Changing a minibinder against uracil-DNA glycosylase

The target is Staphylococcus aureus uracil-DNA glycosylase: MEWSQIFHDITTKHDFKAMHDFLEKEYSTAIVYPDRENIYQAFDLTPFENIKVVILGQDPYHGPNQAHGLAFSVQPNAKFPPSLRNMYKELADDIGCVRQTPHLQDWAREGVLLLNTVLTVRQGEANSHRDIGWETFTDEIIKAVSDYKEHVVFILWGKPAQQKIKLIDTSKHCIIKSVHPSPLSAYRGFFGSKPYSKANAYLESVGKSPINWCESEA

The starting binder is: MSYEEELSPIMKVRDDGYVVFIKEFFKDVSGEYINKANKIDEKYVYFKFKSKEAKEEFKKKMKELVKELEKDEYQEELLEAFVKYVKKYVLN

Modelled complex:
């Protein structure tokens, strides 16, 4: 199964014309993130057959020089967002490595689908593109991963992400959940949740190679 | 024996007129103001309220904020509100 087949099946099941018309207008009349060519970057960097882990985000960063199509990831020269800084703090405590880059393309190439539930946003307006059709699309993506793959780890931070559990066959897949890594919530149980080692322990228990969460040298 | 009220895992308010934050949290979200702390130790930063009125208003606003955090939904506005209340009721 490839992404092209999955996208085709989704677009035969649902009508996204209104969403596409809306997005054409938004990109032509406003500043929208990510750049149009990067909207589907998570799928380009993580082929469907390579998925080992799914991490859900909400919507893209809405500031300049940030979003590039991967949840939680920002452009290499951007300032670290607070949630990503906390993710890296937990990474160091959990498995002992330190990352210097805020860009997560190496995780995506390792088989981590970094999926926002809403894939676009207007500059300066968090959640401005919610309820235009993205959630229907990304729900179908989550269902397809659940239906066609086995032994995928779903990392679900915060209640909105955890509400997607209803779309996941938990007899086939591993769920790792905690509060969100945001600074205001992370001290309620994100720190100490050890999502990185738990994901790798599960993958190894089912005969899959672990994710290299540490920074790639090349 | 002094009483303290834990408003959330990252902050508590004491009857002796101090608010106490986890140091690493405060550095992360309001680090530019850390030099205004009355005391800093290994784990915590401590600020003295300017009045009982400032303390009570801070507690009221932060309890409202904490209720929104219980939704466990990321909202950038809540972090902005946190910083605003610290500046208004603790630093000024």
């Amino acid at each position: 199964m490839e992404w092209s087949q999955i996208f085709h099946d989704i677009t035969t099941k649902h009508d996204f014309k209104a969403m596409h018309d809306f997005l054409e207008k938004e990109y032509s009349t406003a500043i929208v993130y990510p750049d149009r060519e990067n909207i589907y970057q998570a799928f380009d960097l993580t082929p469907f057959e390579n998925i080992k882990v799914v991490i859900l985000g909400q919507d893209p960063y809405h500031g300049p020089n940030q979003a590039h199509g991967l949840a939680f990831s920002v452009q290499p020269n951007a300032k670290f967002p607070p949630s990503l800084r906390n993710m890296y703090k937990e990474l160091a405590d959990d498995i002992g490595c330190v990352r210097q880059t805020p860009h997560l393309q190496d995780w995506a190439r390792e088989g981590v689908l970094l999926l926002n539930t809403v894939l676009t946003v207007r500059q300066g307006e968090a959640n401005s593109h919610r309820d235009i059709g993205w959630e229907t699309f990304t729900d179908e993506i989550i269902k397809a991963v659940s239906d066609y793959k086995e032994h995928v780890v779903f990392i679900l931070w915060g209640k909105p992400a955890q509400q997607k559990i209803k779309l996941i066959d938990t007899s086939k897949h591993c769920i790792i959940k905690s509060v969100h890594p945001s600074p205001l919530s992370a001290y309620r149980g994100f720190f100490g949740s050890k999502p990185y080692s738990k994901a790798n322990a599960y993958l190894e228990s089912v005969g899959k190679s672990p994710i290299n969460w540490c920074e790639s040298e090349a | 024996m002094s009483y303290e009220e834990e408003l959330s895992p990252i902050m508590k308010v004491r009857d002796d007129g101090y608010v106490v934050f986890i140091k690493e949290f405060f550095k992360d979200v309001s680090g530019e103001y850390i030099n205004k702390a009355n005391k800093i130790d290994e784990k915590y930063v401590y600020f003295k309220f300017k009045s009982k009125e400032a303390k009570e208003e801070f507690k009221k606003k932060m309890k409202e904020l904490v209720k929104e955090l219980e939704k466990d939904e990321y909202q950038e506005e809540l972090l902005e509100a946190f910083v605003k209340y610290v500046k208004k009721y603790v630093l000024n």

All structures and effects on binding described here are computed predictions, not laboratory measurements.

What do the binder changes I10F, F25S and Y74S do to affinity for the target?

Prediction: They reduce it. The binder's F25 rests against target P183, L184 and Y187, a patch that serine hardly reaches. F10 takes up P183 and L184, S74 leaves target Q58, H180 and S182 for N127, and the binder shifts. Losing two aromatic rings may cost more than the new one repays. The starting binder remains the incumbent, the best design so far.

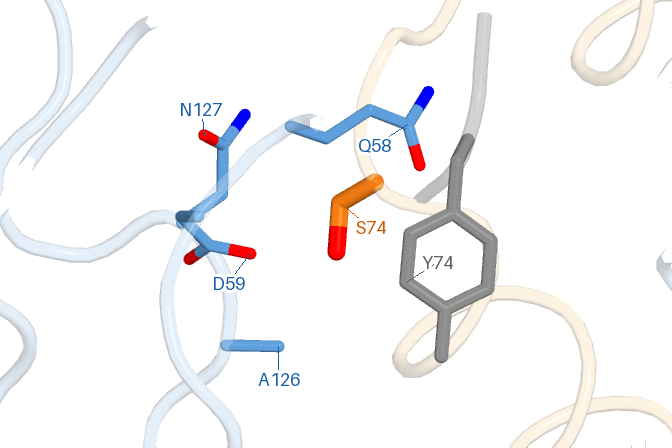
Y74S near target Q58, A126 and N127, with the old binder overlaid on the new pose, the old side chain gray, the new one orange and target residues blue. Throughout, dashed lines are the polar contacts of just the one model drawn; the discussion ignores those that don't recur across predictions.

After D28V, E76L and L79I, does the binder hold the target more or less avidly?

Prediction: Far less avidly, it seems. No reliable pose emerges. In the incumbent, D28 forms a salt bridge with target R85 and E76 hydrogen-bonds to target H62. Hydrocarbon side chains can do neither, which may explain the loss.

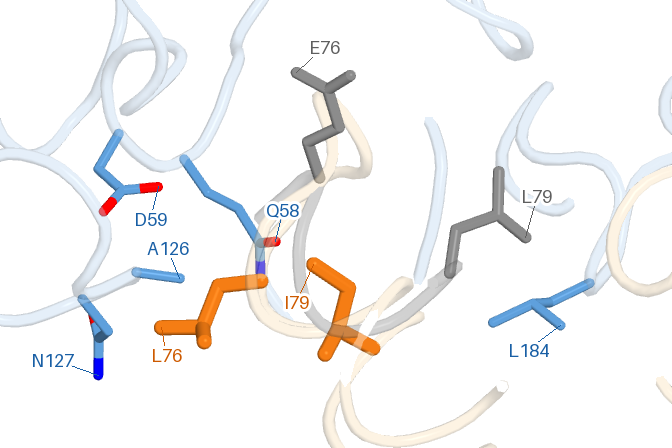
E76L and L79I with target Q58, N127 and L184, the old binder overlaid on the new pose.

With E24D, D72E, Y74F and V83I, would you call the result a stronger or weaker binder?

Prediction: Probably weaker. The binder's E72 stays beside target G158 and K159, while F74 moves to target A126, N127 and R130. Salt bridges appear elsewhere, but binder E70 loses its backbone hydrogen bond to target K159. These mixed contacts offer no clear explanation.

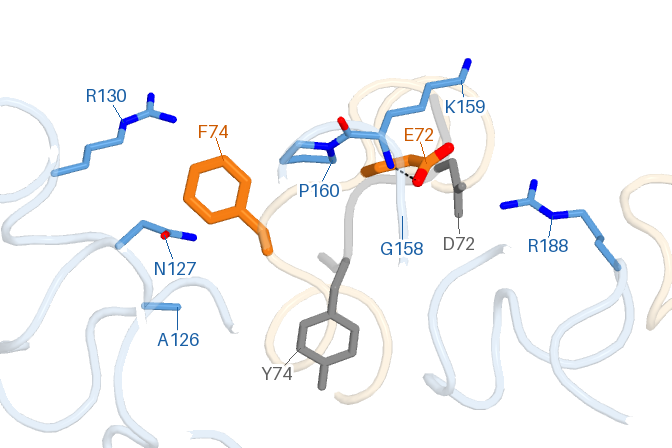
D72E and Y74F with target N127, R130, G158 and K159.

Give a verdict on D28N, Y74F and Q75M: tighter, looser or the same binding?

Prediction: Tighter, and this variant becomes the incumbent. The binder's N28 trades a salt bridge with target R85 for hydrogen bonds to N86 and the P82 backbone. Its amide can donate hydrogen bonds, as charged aspartate cannot. M75 settles against target H180 and S182, where glutamine had no steady contact, and F74 lies against target N127 and R130. The credit cannot be divided among the three.

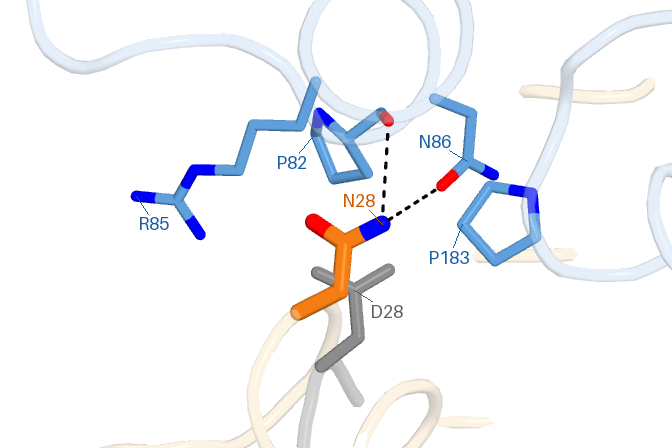
D28N with target P82, R85 and N86.

If the incumbent acquires F74N and M75P, which way does binding move?

Prediction: Probably nowhere, and the incumbent stays. The binder's N74 gives up target N127 and R130, while P75 keeps target H180 and S182 and adds a backbone hydrogen bond to S182. This suggests that the ring at 74 is dispensable and that another nonpolar residue can serve at 75.

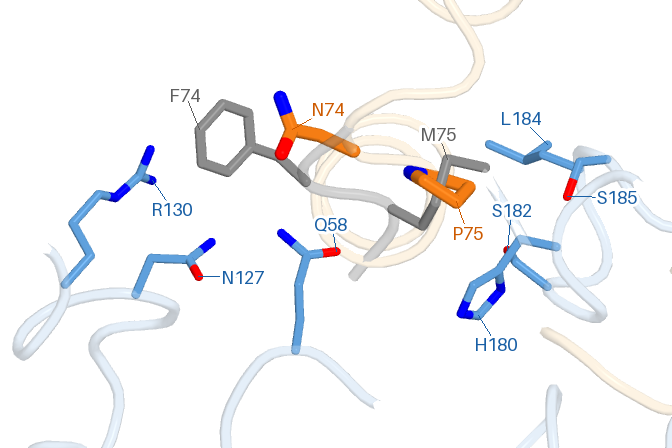
F74N and M75P with target N127, R130, H180 and S182.

Would you expect N28D, M75E, E80D and Y85L to loosen the binder's hold?

Prediction: Yes, greatly. The binder's D28 returns to the salt bridge with target R85, losing the amide's hydrogen bonds. E75 only grazes target Q58 and S182, and the shorter D80 no longer reaches target H62. Binder position 85 has no steady contact either way, so the other three losses probably add up.

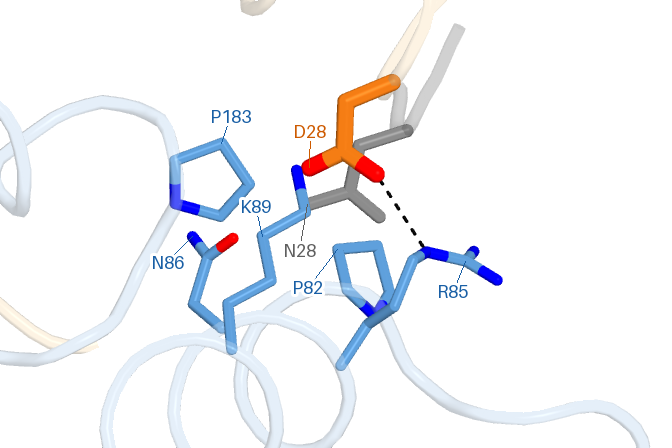
N28D with target P82, R85, N86 and K89.

What do E70D and F74Y do to affinity?

Prediction: They leave it about the same, and neither is kept. The binder's D70 retains the backbone hydrogen bond to target K159 and adds a salt bridge with R188. Y74 touches target N127 but no longer R130. A surface salt bridge competes with water, which may be why this one brings no net gain.

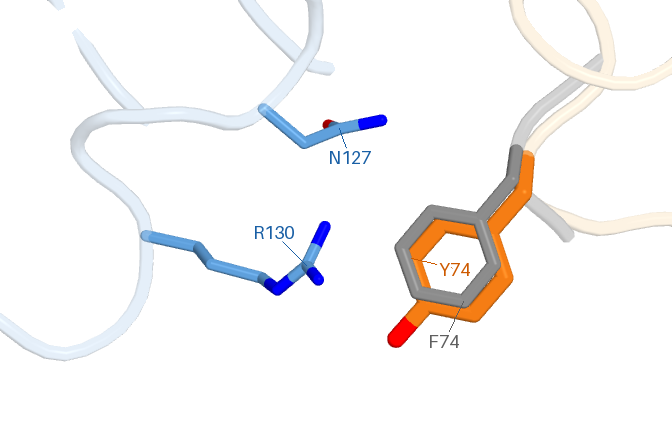
F74Y with target N127 and R130.

After D72Y, F74L and E77L, is binding more or less avid?

Prediction: Apparently neither, so the incumbent stands. The binder's Y72 spreads over target G158, K159, P160, V179 and S185 and hydrogen-bonds to R188. Meanwhile L74 loses target R130, L77 only brushes target A126, and F25 loses target L184. Gains and losses may cancel.

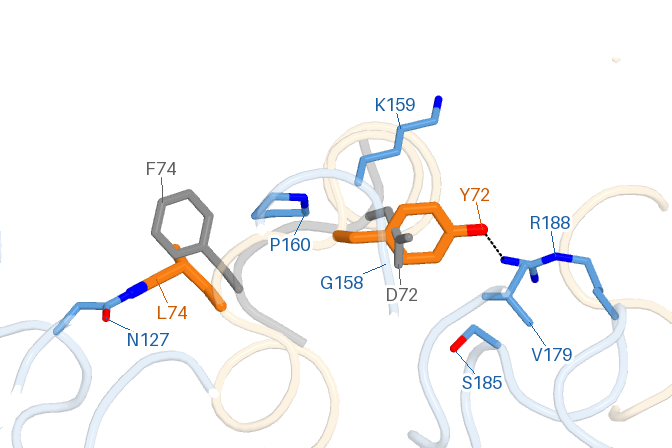
D72Y and F74L with target N127, K159, V179 and R188.

Do K27Q and N28T make a stronger or weaker binder?

Prediction: Weaker. Binder position 27 hardly meets the target in either form. T28 still lies against target P82 and R85 but lacks the hydrogen bonds to N86 and the P82 backbone, suggesting that asparagine contributes more than bulk. Binder E80 also loses its bond to target H62.

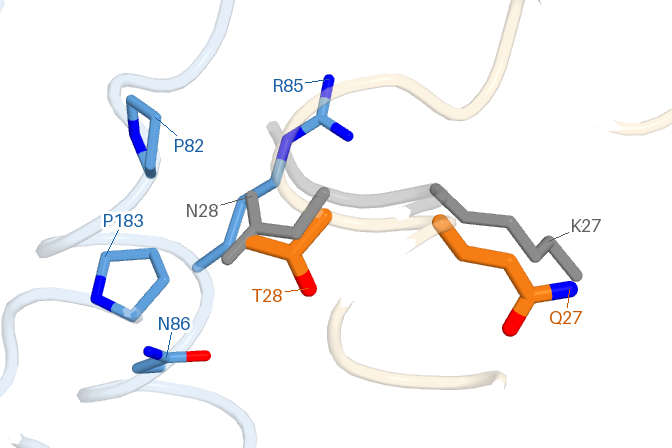
K27Q and N28T with target P82, R85 and N86.

What is your verdict on D41E and E73N: tighter, looser or the same?

Prediction: Tighter, and both changes are carried forward. Binder position 41 has no steady target contact, and N73 touches target P160 more lightly than glutamate did. Elsewhere, binder E6 gains a salt bridge and a backbone hydrogen bond with target R188, while binder F25 loses some contacts. The changed residues' own contacts do not explain the gain.

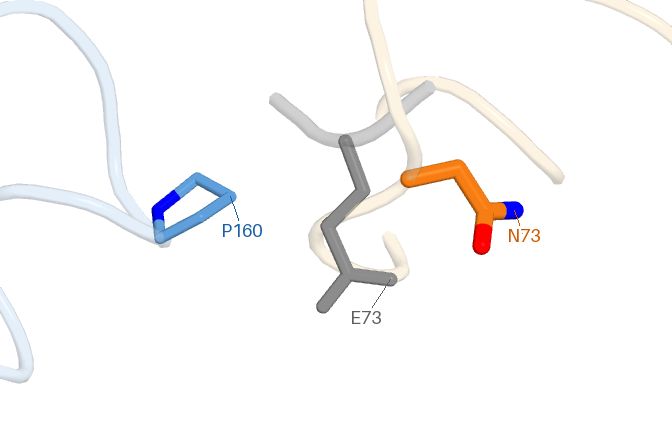
E73N with target P160.

If the incumbent takes on E24D, M75E and E76D, which direction does binding go?

Prediction: Sharply downward, most likely. The binder's D24 keeps the salt bridge with target K89, but D76 loses the hydrogen bond to target S83, and E6 releases target R188. E75 stays against target H180 and S182 and even hydrogen-bonds to S182 and S185. Those bonds may not repay the cost of stripping water from a charged group.

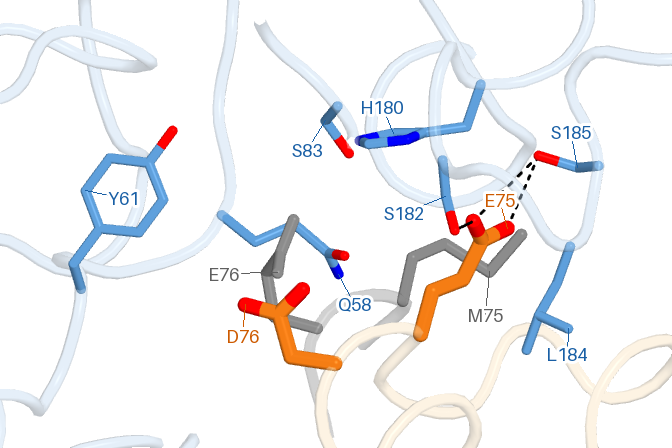
M75E and E76D with target S83, H180, S182 and S185.

Would F25L, V29M and E80N loosen the hold on the target?

Prediction: Yes, severely. The variant cannot be placed on the target with confidence. In the incumbent, F25 and V29 both meet target P183, F25 also meets Y187, and E80 hydrogen-bonds to target H62. Reshaping that nonpolar pair may spoil its fit, though the shorter, neutral N80 could also be responsible.

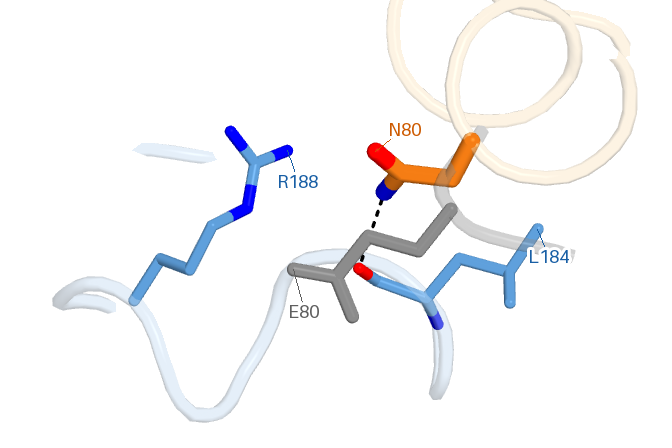
E80N with target L184 and R188, the old binder overlaid on the new pose.

What happens to affinity with I22L, E24D, I34L and D72E?

Prediction: It rises slightly, making this variant the incumbent. The binder's L22 still meets target Y187, D24 keeps the salt bridge with target K89, and E72 keeps target K159 while losing P160. L34 has no steady contact. Binder F25 regains target L184, a possible source of the small gain that cannot be traced to any one change.

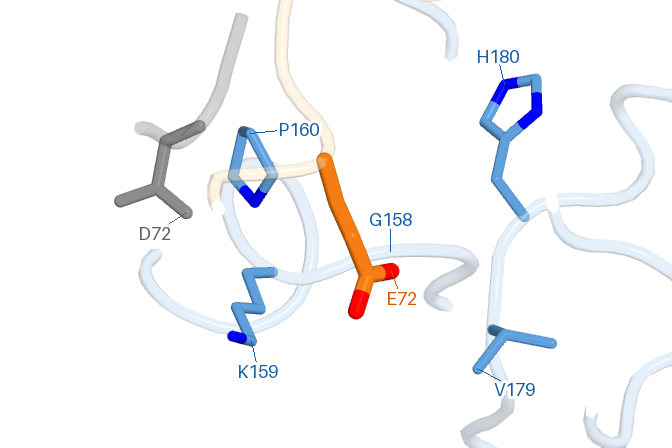
D72E with target G158, K159 and P160, the old binder overlaid on the new pose.

After S8L, P9W, I10M and E72Q, does the binder bind more or less avidly?

Prediction: Much less avidly, it seems. The binder's W9 loses proline's contact with target Y187, and M10 keeps Y187 but loses L184. Binder L22, D24 and F25 lose contacts too, while Q72 still holds target K159. The bulkier loop at binder positions 8 to 10 may unsettle the surrounding interface.

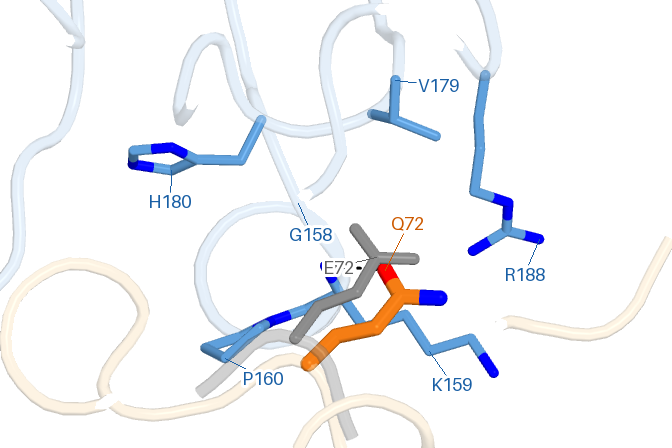
E72Q with target G158, K159 and P160.

With I10V, D24E and E72D, is the binder stronger or weaker?

Prediction: Far weaker, with no trustworthy pose. Two changes restore residues that earlier incumbents carried, which casts suspicion on I10V, a shortening of the side chain that meets target L184 and Y187. However, the restored residues may behave differently in the present binder, so the cause remains uncertain.

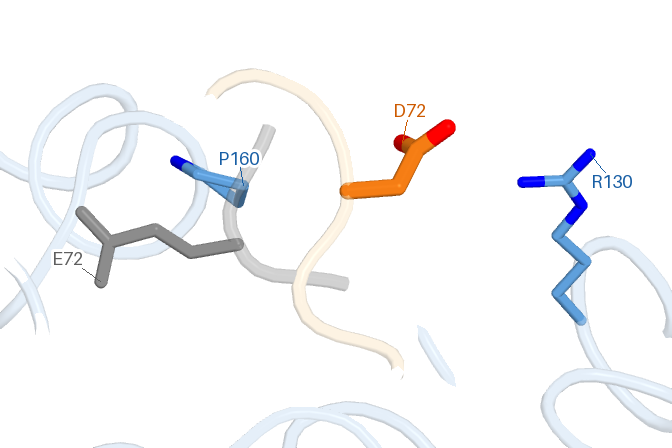
E72D with target R130 and P160, the old binder overlaid on the new pose.

Give a verdict on D24E, N28D, F74Y and M75E: tighter, looser or the same?

Prediction: Much looser. The binder's E24 still pairs with target K89, and Y74 hydrogen-bonds to target R130. But D28 exchanges its bonds to target P82 and N86 for bonds to R85, and E75 turns from target H180 toward S83. The new acids at 28 and 75 are the likeliest causes.

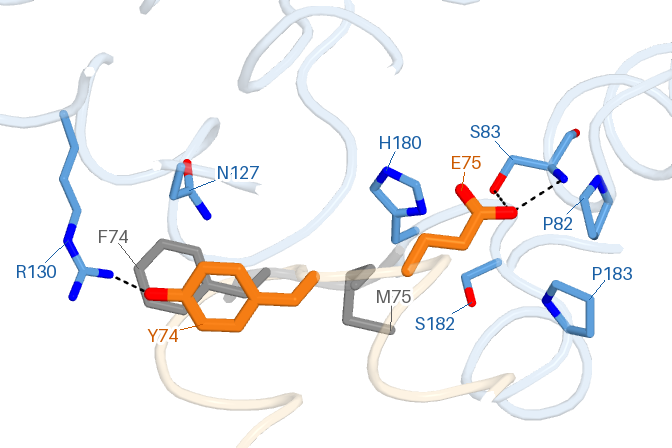
F74Y and M75E with target S83, N127, R130 and H180.

Suppose the incumbent acquires M1Q, N38P, E72D and M75L: where does binding move?

Prediction: Far downward, most likely. There is no dependable pose to inspect. Binder position 38 has no steady target contact but lies in a strand, where proline could disrupt backbone hydrogen bonding. Branched leucine might also fit target H180 and S182 less well than flexible methionine. Neither idea is tested alone.

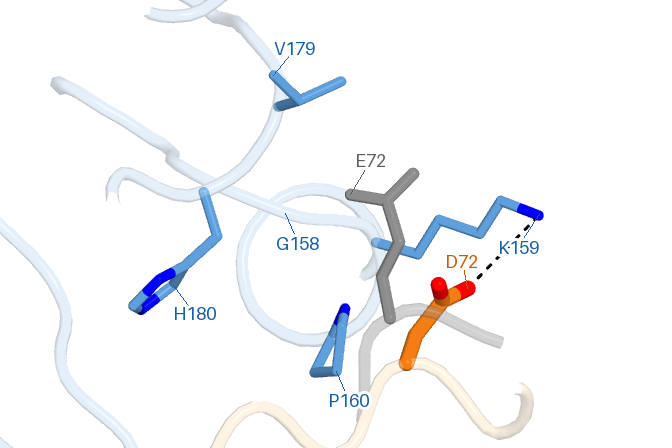
E72D with target G158, K159, P160 and V179.

Would you expect K71F, F74Y and M75E to loosen the binder's grip?

Prediction: Yes, by a wide margin. The binder's F71 gains target P160, but Y74 slides to target A126, and E75 leaves target H180 and S182 for P82 and S83. The whole binder shifts, breaking D24's salt bridge with target K89 and N28's bond to the target P82 backbone. Charge at 75 is again a plausible cause.

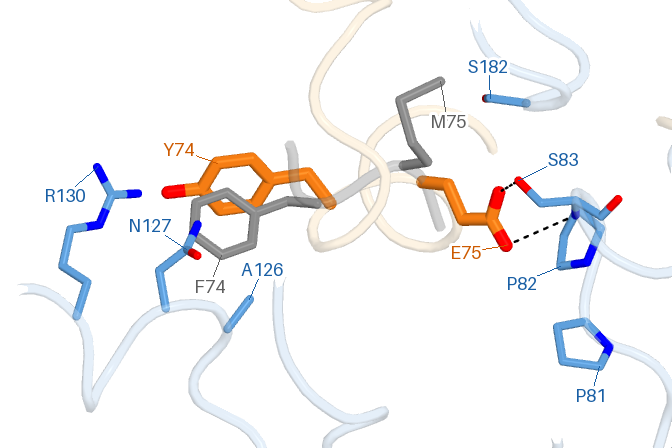
F74Y and M75E with target P82, S83, A126 and S182, the old binder overlaid on the new pose.

The best design overall carries I22L, E24D, D28N, I34L, D41E, D72E, E73N, Y74F and Q75M. It is predicted to bind far better than the starting binder, with a confidently modelled interface.

Its sequence is: MSYEEELSPIMKVRDDGYVVFLKDFFKNVSGEYLNKANKIEEKYVYFKFKSKEAKEEFKKKMKELVKELEKENFMEELLEAFVKYVKKYVLN

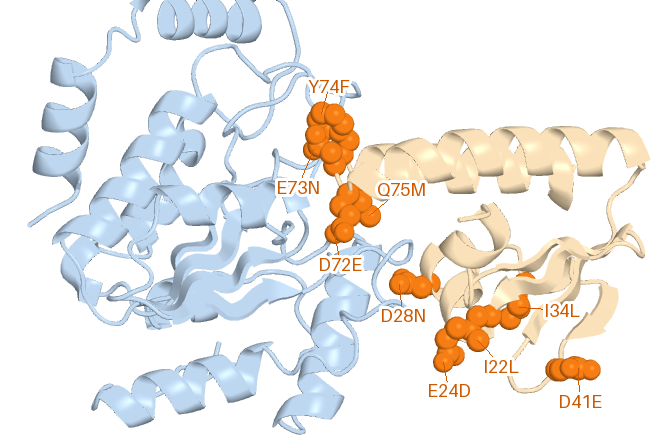
The whole final complex, with the target pale blue, the binder pale orange and side chains that differ from the start as orange spheres.

The predictions favor a binder that covers target P183, L184 and Y187 with nonpolar side chains, here P9, I10, L22, F25, V29, L69, L79 and F82. Isoleucine and leucine both serve at 22, but every variant that alters I10 or F25 fares worse, always alongside other changes.

Around that patch, they favor asparagine at binder position 28, bonding to target N86 and the P82 backbone, and an uncharged residue at 75 against target H180 and S182. Methionine is retained there and proline is tolerated, while leucine appears only in a much poorer variant. Acids suit binder position 24, opposite target K89, and glutamates at 76 and 80 reach target S83 and H62 where aspartates do not. Binder positions 72 and 74 accept several side chains, though extra contacts there need not improve predicted binding.

The predictions argue against aspartate or threonine at binder position 28, a bulkier loop at 8 to 10, and especially glutamate at 75. That change is never made alone, but every variant carrying it is predicted to bind far worse, even when it forms new hydrogen bonds.